Minibinder design against a cyanobacterial thermonuclease family protein

The target, a thermonuclease family protein from Cyanophyceae: MPAGDEPMTDLSKCVFGKVTKIFDGDTFSFEVLRQGENLDFPGIEGLIRIRIACIDTPETKQGAIAHQAKNMLTRLVSDHNNHLWIEPSGKSHDRIVAWVFGKNPHEEHITDLGKVLVLTGQAKVLYNHLNDYPNKWESYIKAQAEAQLKRRGIWSKDCIEPDTFKILQRLWRCEDLLKEHRIEF

The starting design, a 70-residue minibinder: NLTEEEFFERLITRVIIRLLRAILVKQGKATPENIKRMVEKVRKMNPFELLEKLEKMTKQERIEFAKELI

A model of the two together, with the target as the first chain:
């Protein structure tokens, strides 16, 4: 059963299209191929630029770590044959801010690409933006906590502040409590 | 705007509510009224302090704790 108010993603309401160019770890060009059912979001047609919602990846000036984020996004996109679904959530200048999903045709699983970037340590969660999406923020915060505790990607050489580390350890203890009562985290 | 700590506090509170709800379901006491009472009480507690308290409890003590909230 889906946790809380975050049911399985309904791709029929998402915009389907093809990635045509990847600029960095959180921004790509997207050719719209099919609109979502009952989508009420203007400007979603033709060739658009997508900014992945509520995450931030290293800027290109940061060298190797920025290349790692771009490479991860490129791999995720390629793993889905360059065809993705987006759920628009806002606009930022010339970009559509969106949640981004992929689906392997042989599996029931839907991949949230933004969450994978966070889980692998290639992106950071933008807390102030995520606050408006209660169905998303629990799983995104959990993904970032795992990346930080396992020192993945951008966290591999970061000095995590002692107070932040205590909070992350408490999130792992929550998982242990749920396991004791046979409840999934 | 929420701080990082406020986000984690909300997450911990939601996880604790999920734990206590599941306990009450297994005990046959998860009526809508009982859940509302439990949620209202938990949201008034400090989530870090509550988590530490729950961690020190045995499984049976957590069951009794959940029953005291309804």

The site is mostly helical. Binder helix 1 runs from target Y127 and W137, past acidic E138, along a hydrophobic surface formed by I141, I167, L171, C174 and L178. Binder helices 3 and 4 meet the target between I167 and H181. Residues numbered above 100 are the target's, and the rest are the binder's unless stated otherwise. All structures and effects on binding are computed predictions, not measurements.

The first candidate, L2Y in the N-terminal loop, is predicted to be neutral. Packing against N131 gives way to a backbone hydrogen bond with N128, which needs no tyrosine ring. The start remains the working design.

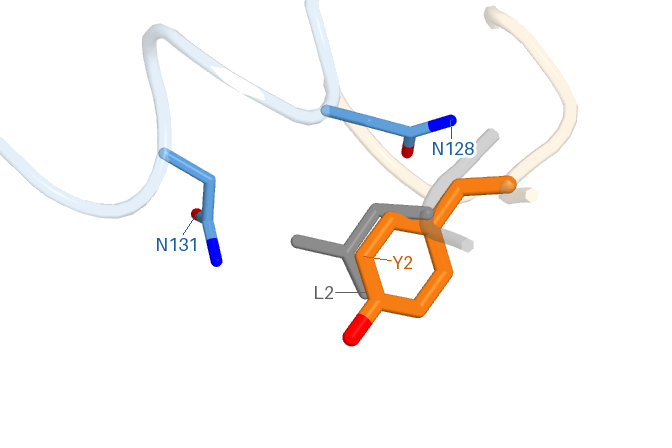
L2Y beside target N128 and N131, with the old side chain gray, the new one orange and target residues blue. Throughout, dashed lines are the polar contacts of just the one model drawn; the text counts only contacts that most of the models share.

E4H, early in helix 1, is predicted to be deleterious. E4 lies against Y127 and hydrogen-bonds to it, a role histidine may fill poorly. The variant has no reliable pose to confirm this.

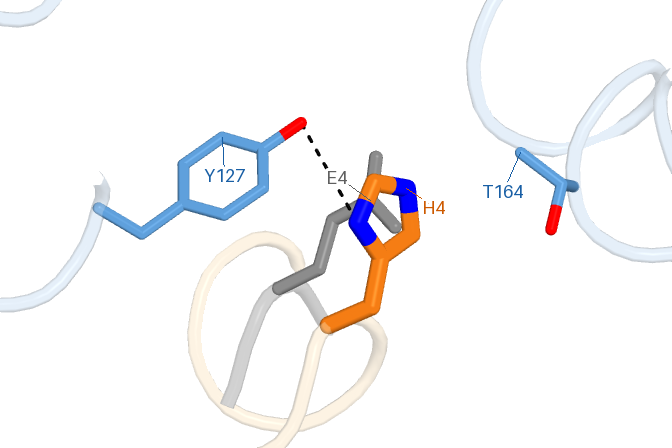
E4H with target Y127 and T164.

With F7G+L54E, the modelled interaction gets weaker. F7 sits among Y127, L130, N131, W137 and I141, while L54 in helix 3 only grazes L177. The new pose is uncertain. Glycine removes the ring and may loosen helix 1, but the added charge could also matter.

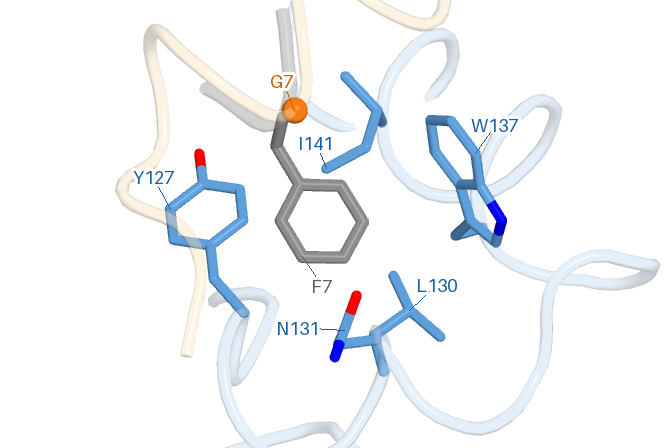
F7G laid onto the earlier design's pose, with target Y127, W137 and I141.

E4M+R10M is predicted to be harmful, and the binder cannot be placed with confidence. Methionine is a poor substitute for the hydrogen bonds from E4 to Y127 and R10 to N131, so either loss could contribute.

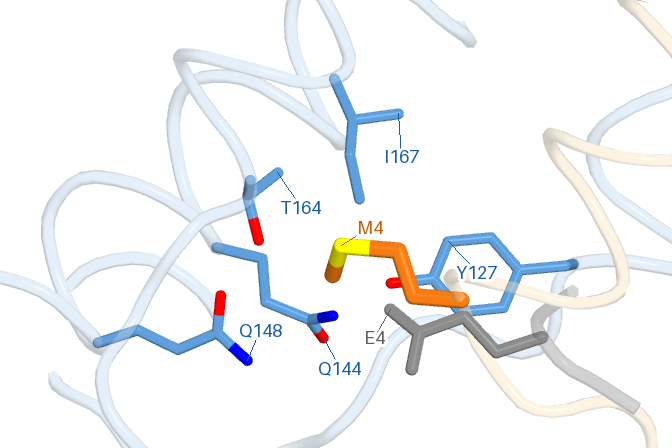
E4M with target Y127, Q144, Q148 and T164.

L11K+R14H, in helix 1, is predicted to be harmless, though it is not kept. K11 retains leucine's contact with L171, meets W137 in place of E138 and hydrogen-bonds to N131. H14 gives up arginine's W137 packing and E138 salt bridge. Gains and losses may cancel.

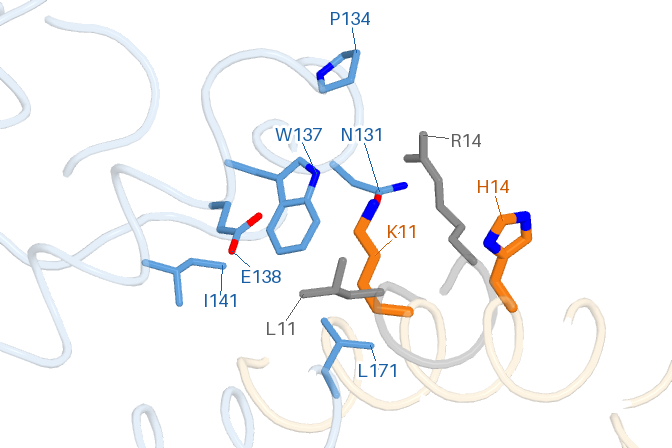
L11K+R14H with target N131, W137, E138 and L171.

L2H weakens the modelled interaction. Leucine rests against N131, but histidine's contacts cannot be assigned, leaving the cause unclear.

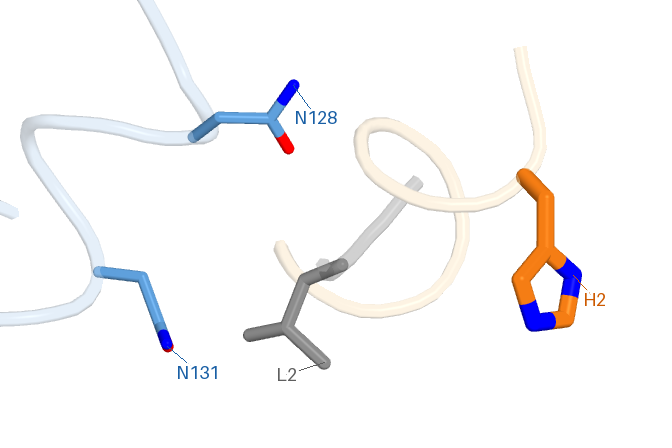
L2H laid onto the earlier design's pose, beside target N128 and N131.

L2S+R18H is predicted to be deleterious and yields no dependable pose. Serine offers N131 less surface, and a short, mostly uncharged histidine is unlikely to keep R18's salt bridge from helix 1 to E138.

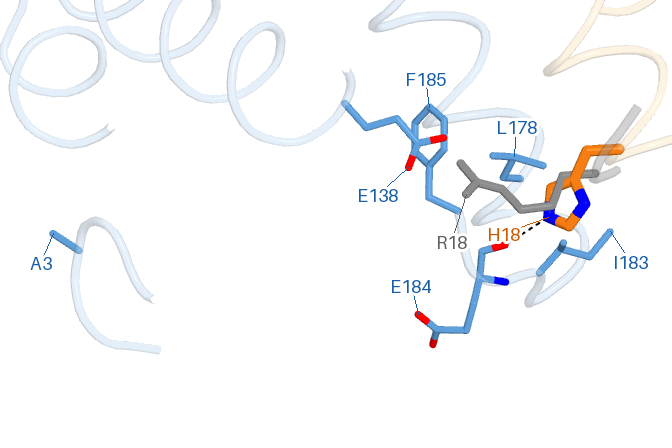
R18H with target E138, L178, I183 and F185.

F7P+V15M is predicted to be harmful, with its placement unresolved. Proline removes F7's packing and may distort helix 1, while methionine must fit where valine meets C174, L178 and F185. Their effects cannot be separated.

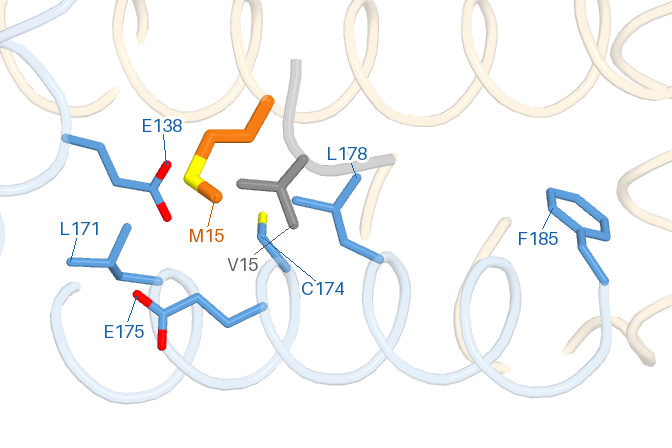
V15M with target C174, L178 and F185.

For I12L+K59R, the prediction is neutral. In helix 1, L12 loses isoleucine's C174 contact and only brushes L171. In helix 4, R59 lies against H181 as lysine does. Both changes conserve side-chain character, and neither is kept.

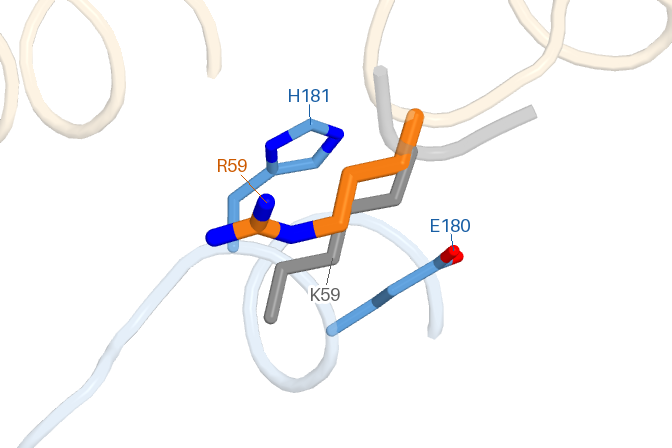
K59R with target E180 and H181.

F7M is predicted to be beneficial and joins the working design. Methionine keeps Y127 and I141 but releases L130, N131 and W137. Elsewhere, I12 reaches L171 and L2 gains a backbone hydrogen bond to N128. A flexible hydrophobic side chain may let the helix settle better than the ring does.

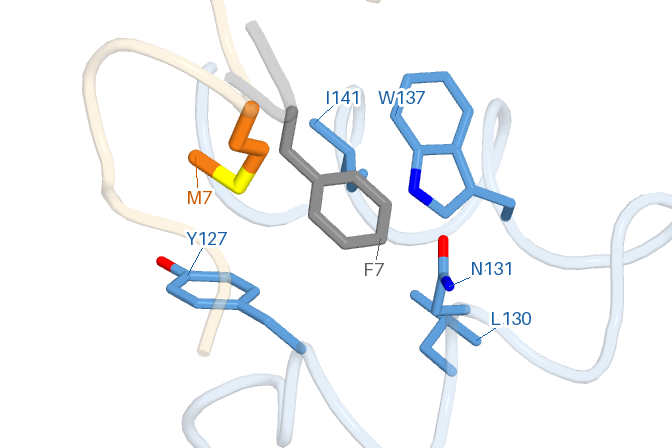
F7M with target Y127, N131, W137 and I141.

With L51D, in helix 3, the modelled interaction gets far weaker. Leucine covers C174, and aspartate leaves no trustworthy pose. The likely cost is burying a charge against a nonpolar patch.

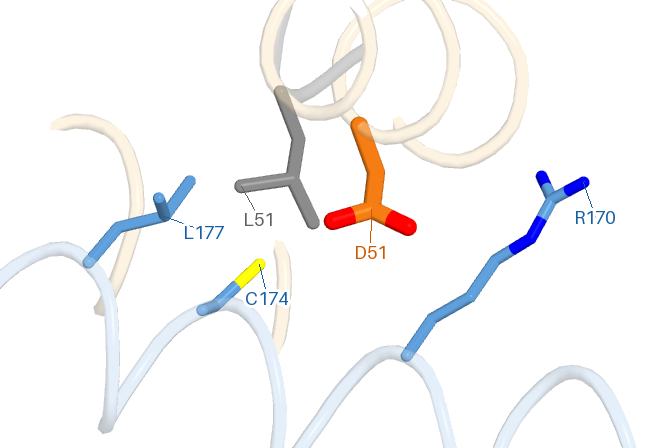
L51D with target R170, C174 and L177.

E4D+F8Y is predicted to be helpful, and both changes are carried forward. D4 keeps the Q148 hydrogen bond that E4 makes in the working design and adds one to Y127. Like F8, Y8 packs against A145, I167 and L168, but it also hydrogen-bonds to Q144, Q148 and the A145 backbone. Tyrosine seems suited to this hydrophobic pocket with a polar rim, although its contribution is not isolated.

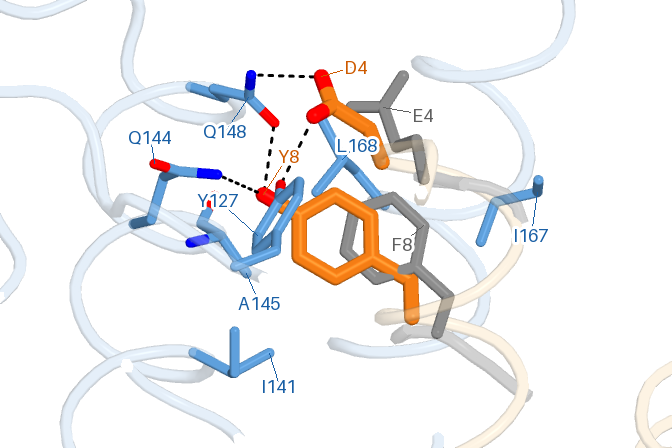
E4D+F8Y with target Y127, Q144, A145 and Q148.

V15R+L51M is predicted to be deleterious. R15 trades valine's L178 and F185 contacts for salt bridges to E138 and E175, coming close to positively charged K142. M51 adds L177 to leucine's R170 and C174 contacts. Repulsion or lost packing could contribute, but the contacts do not show which change is responsible.

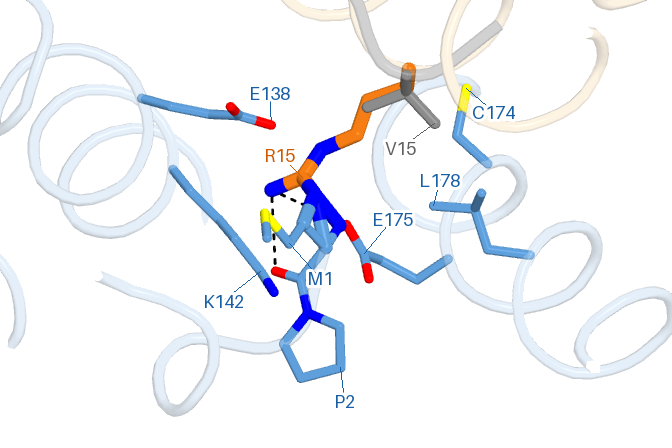
V15R with target E138, K142, C174 and E175.

The modelled interaction gets weaker with L2Y+Y8W. Position 2 shifts from Y127 to N128 and N131. W8 still occupies the hydrophobic pocket but lacks tyrosine's hydrogen bonds, and D4 loses its bond to Q148. Those polar losses are a plausible cause.

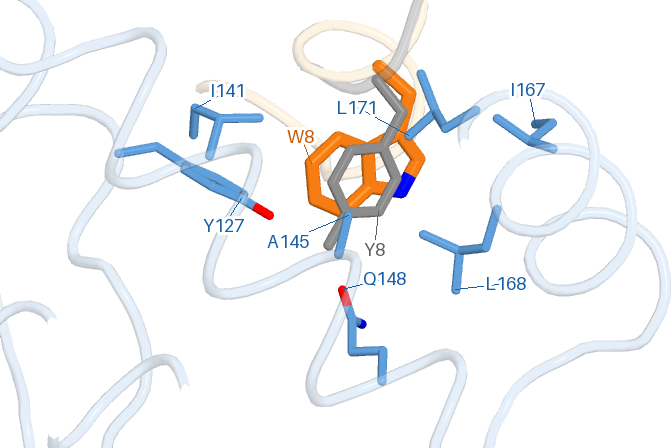
Y8W with target I141, A145, Q148 and L168.

R10E+L11V is predicted to be neutral and is not kept. Position 10 still leans on W137 despite the charge reversal, and V11 holds leucine's contacts except E138. Packing may matter more here than arginine's charge.

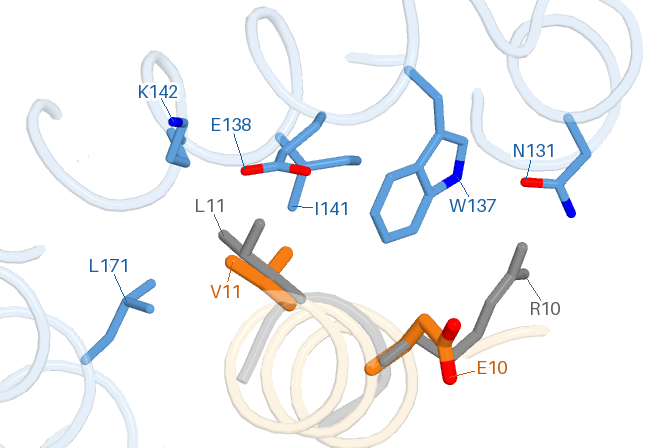
R10E+L11V with target W137, I141, K142 and L171.

L2Y+I12L strengthens the modelled interaction, and both changes enter the working design. Y2 keeps Y127 and adds N128, L12 keeps L171 but leaves C174, and L19 reaches I183. Each change appears in an earlier neutral candidate, so the benefit may depend on their pairing or on the altered helix around them.

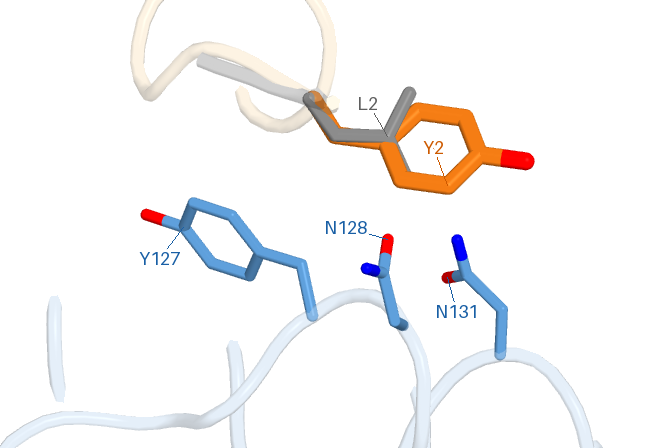
L2Y with target Y127, N128 and N131.

V15R alone is predicted to be beneficial and is kept. Arginine leaves valine's C174, L178 and F185 patch to form salt bridges with target D5, E138 and E175, while R18 gains a hydrogen bond to the backbone of target G4. These attractions apparently outweigh the nearby positive charges of K142 and R182. The bridge to target D5 is absent in V15R+L51M, which also differs at positions 2, 12 and 51.

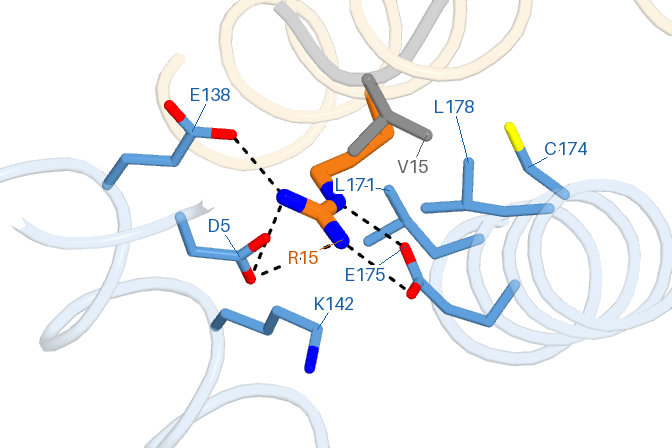
V15R with target D5, E138, K142 and E175.

Y2L+L51M is predicted to be harmless, leaving the working design unchanged. L2 keeps Y127 but loses N128, while M51 adds R173 and L177 to the R170 and C174 contacts. This candidate differs from the less favorable V15R+L51M candidate only by I12L, which suggests that L12 helps in this setting.

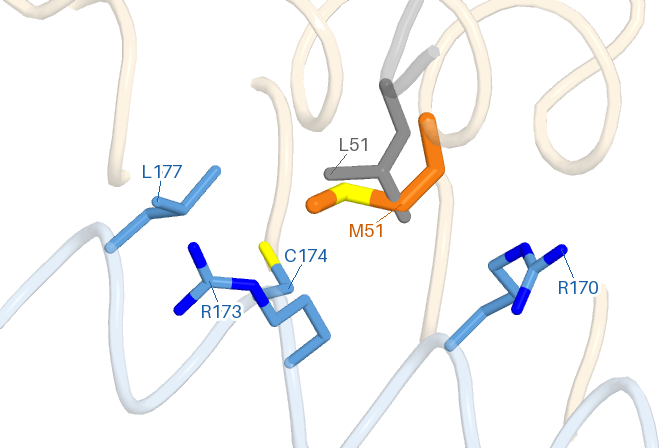
L51M with target R170, R173, C174 and L177.

The best design overall carries L2Y+E4D+F7M+F8Y+I12L+V15R. Its interface is confidently predicted, and its modelled interaction is far stronger than that of the start.

Its sequence: NYTDEEMYERLLTRRIIRLLRAILVKQGKATPENIKRMVEKVRKMNPFELLEKLEKMTKQERIEFAKELI

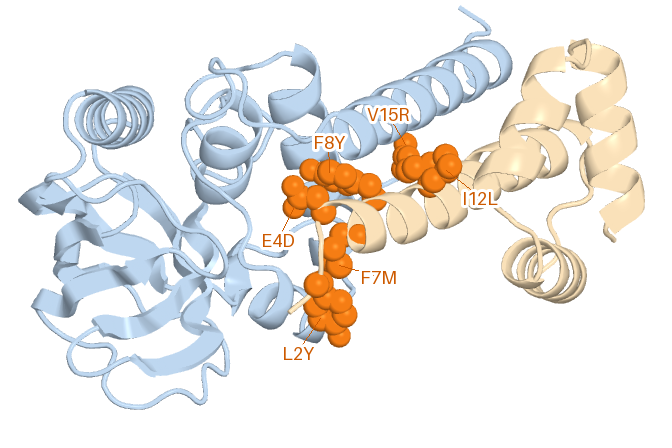
The final complex, with the target pale blue, the binder pale orange and side chains that differ from the start as orange spheres.

The predictions favor an interface carried by helix 1, with a hydrophobic middle and polar anchors on either side. That means methionine at 7 against Y127 and I141, aliphatic side chains at 11 and 12 against L171, and tyrosine at 8 reaching Q144 and Q148. An acidic residue at 4 bonds to Y127, while arginines at 15 and 18 engage the acidic patch around E138, with R15 favored only alongside L12 so far. Position 2 accepts leucine or tyrosine, and positions 10, 11 and 14 tolerate the paired changes tried. Beyond helix 1, the models favor a nonpolar residue at 51 over C174 and retain salt bridges from E55 to R173 and R62 to E180.

The predictions argue most strongly against aspartate at 51, and also against histidine at 2 or 4. Glycine or proline at 7, tryptophan at 8 and histidine at 18 look unfavorable too, though each is seen only alongside another change.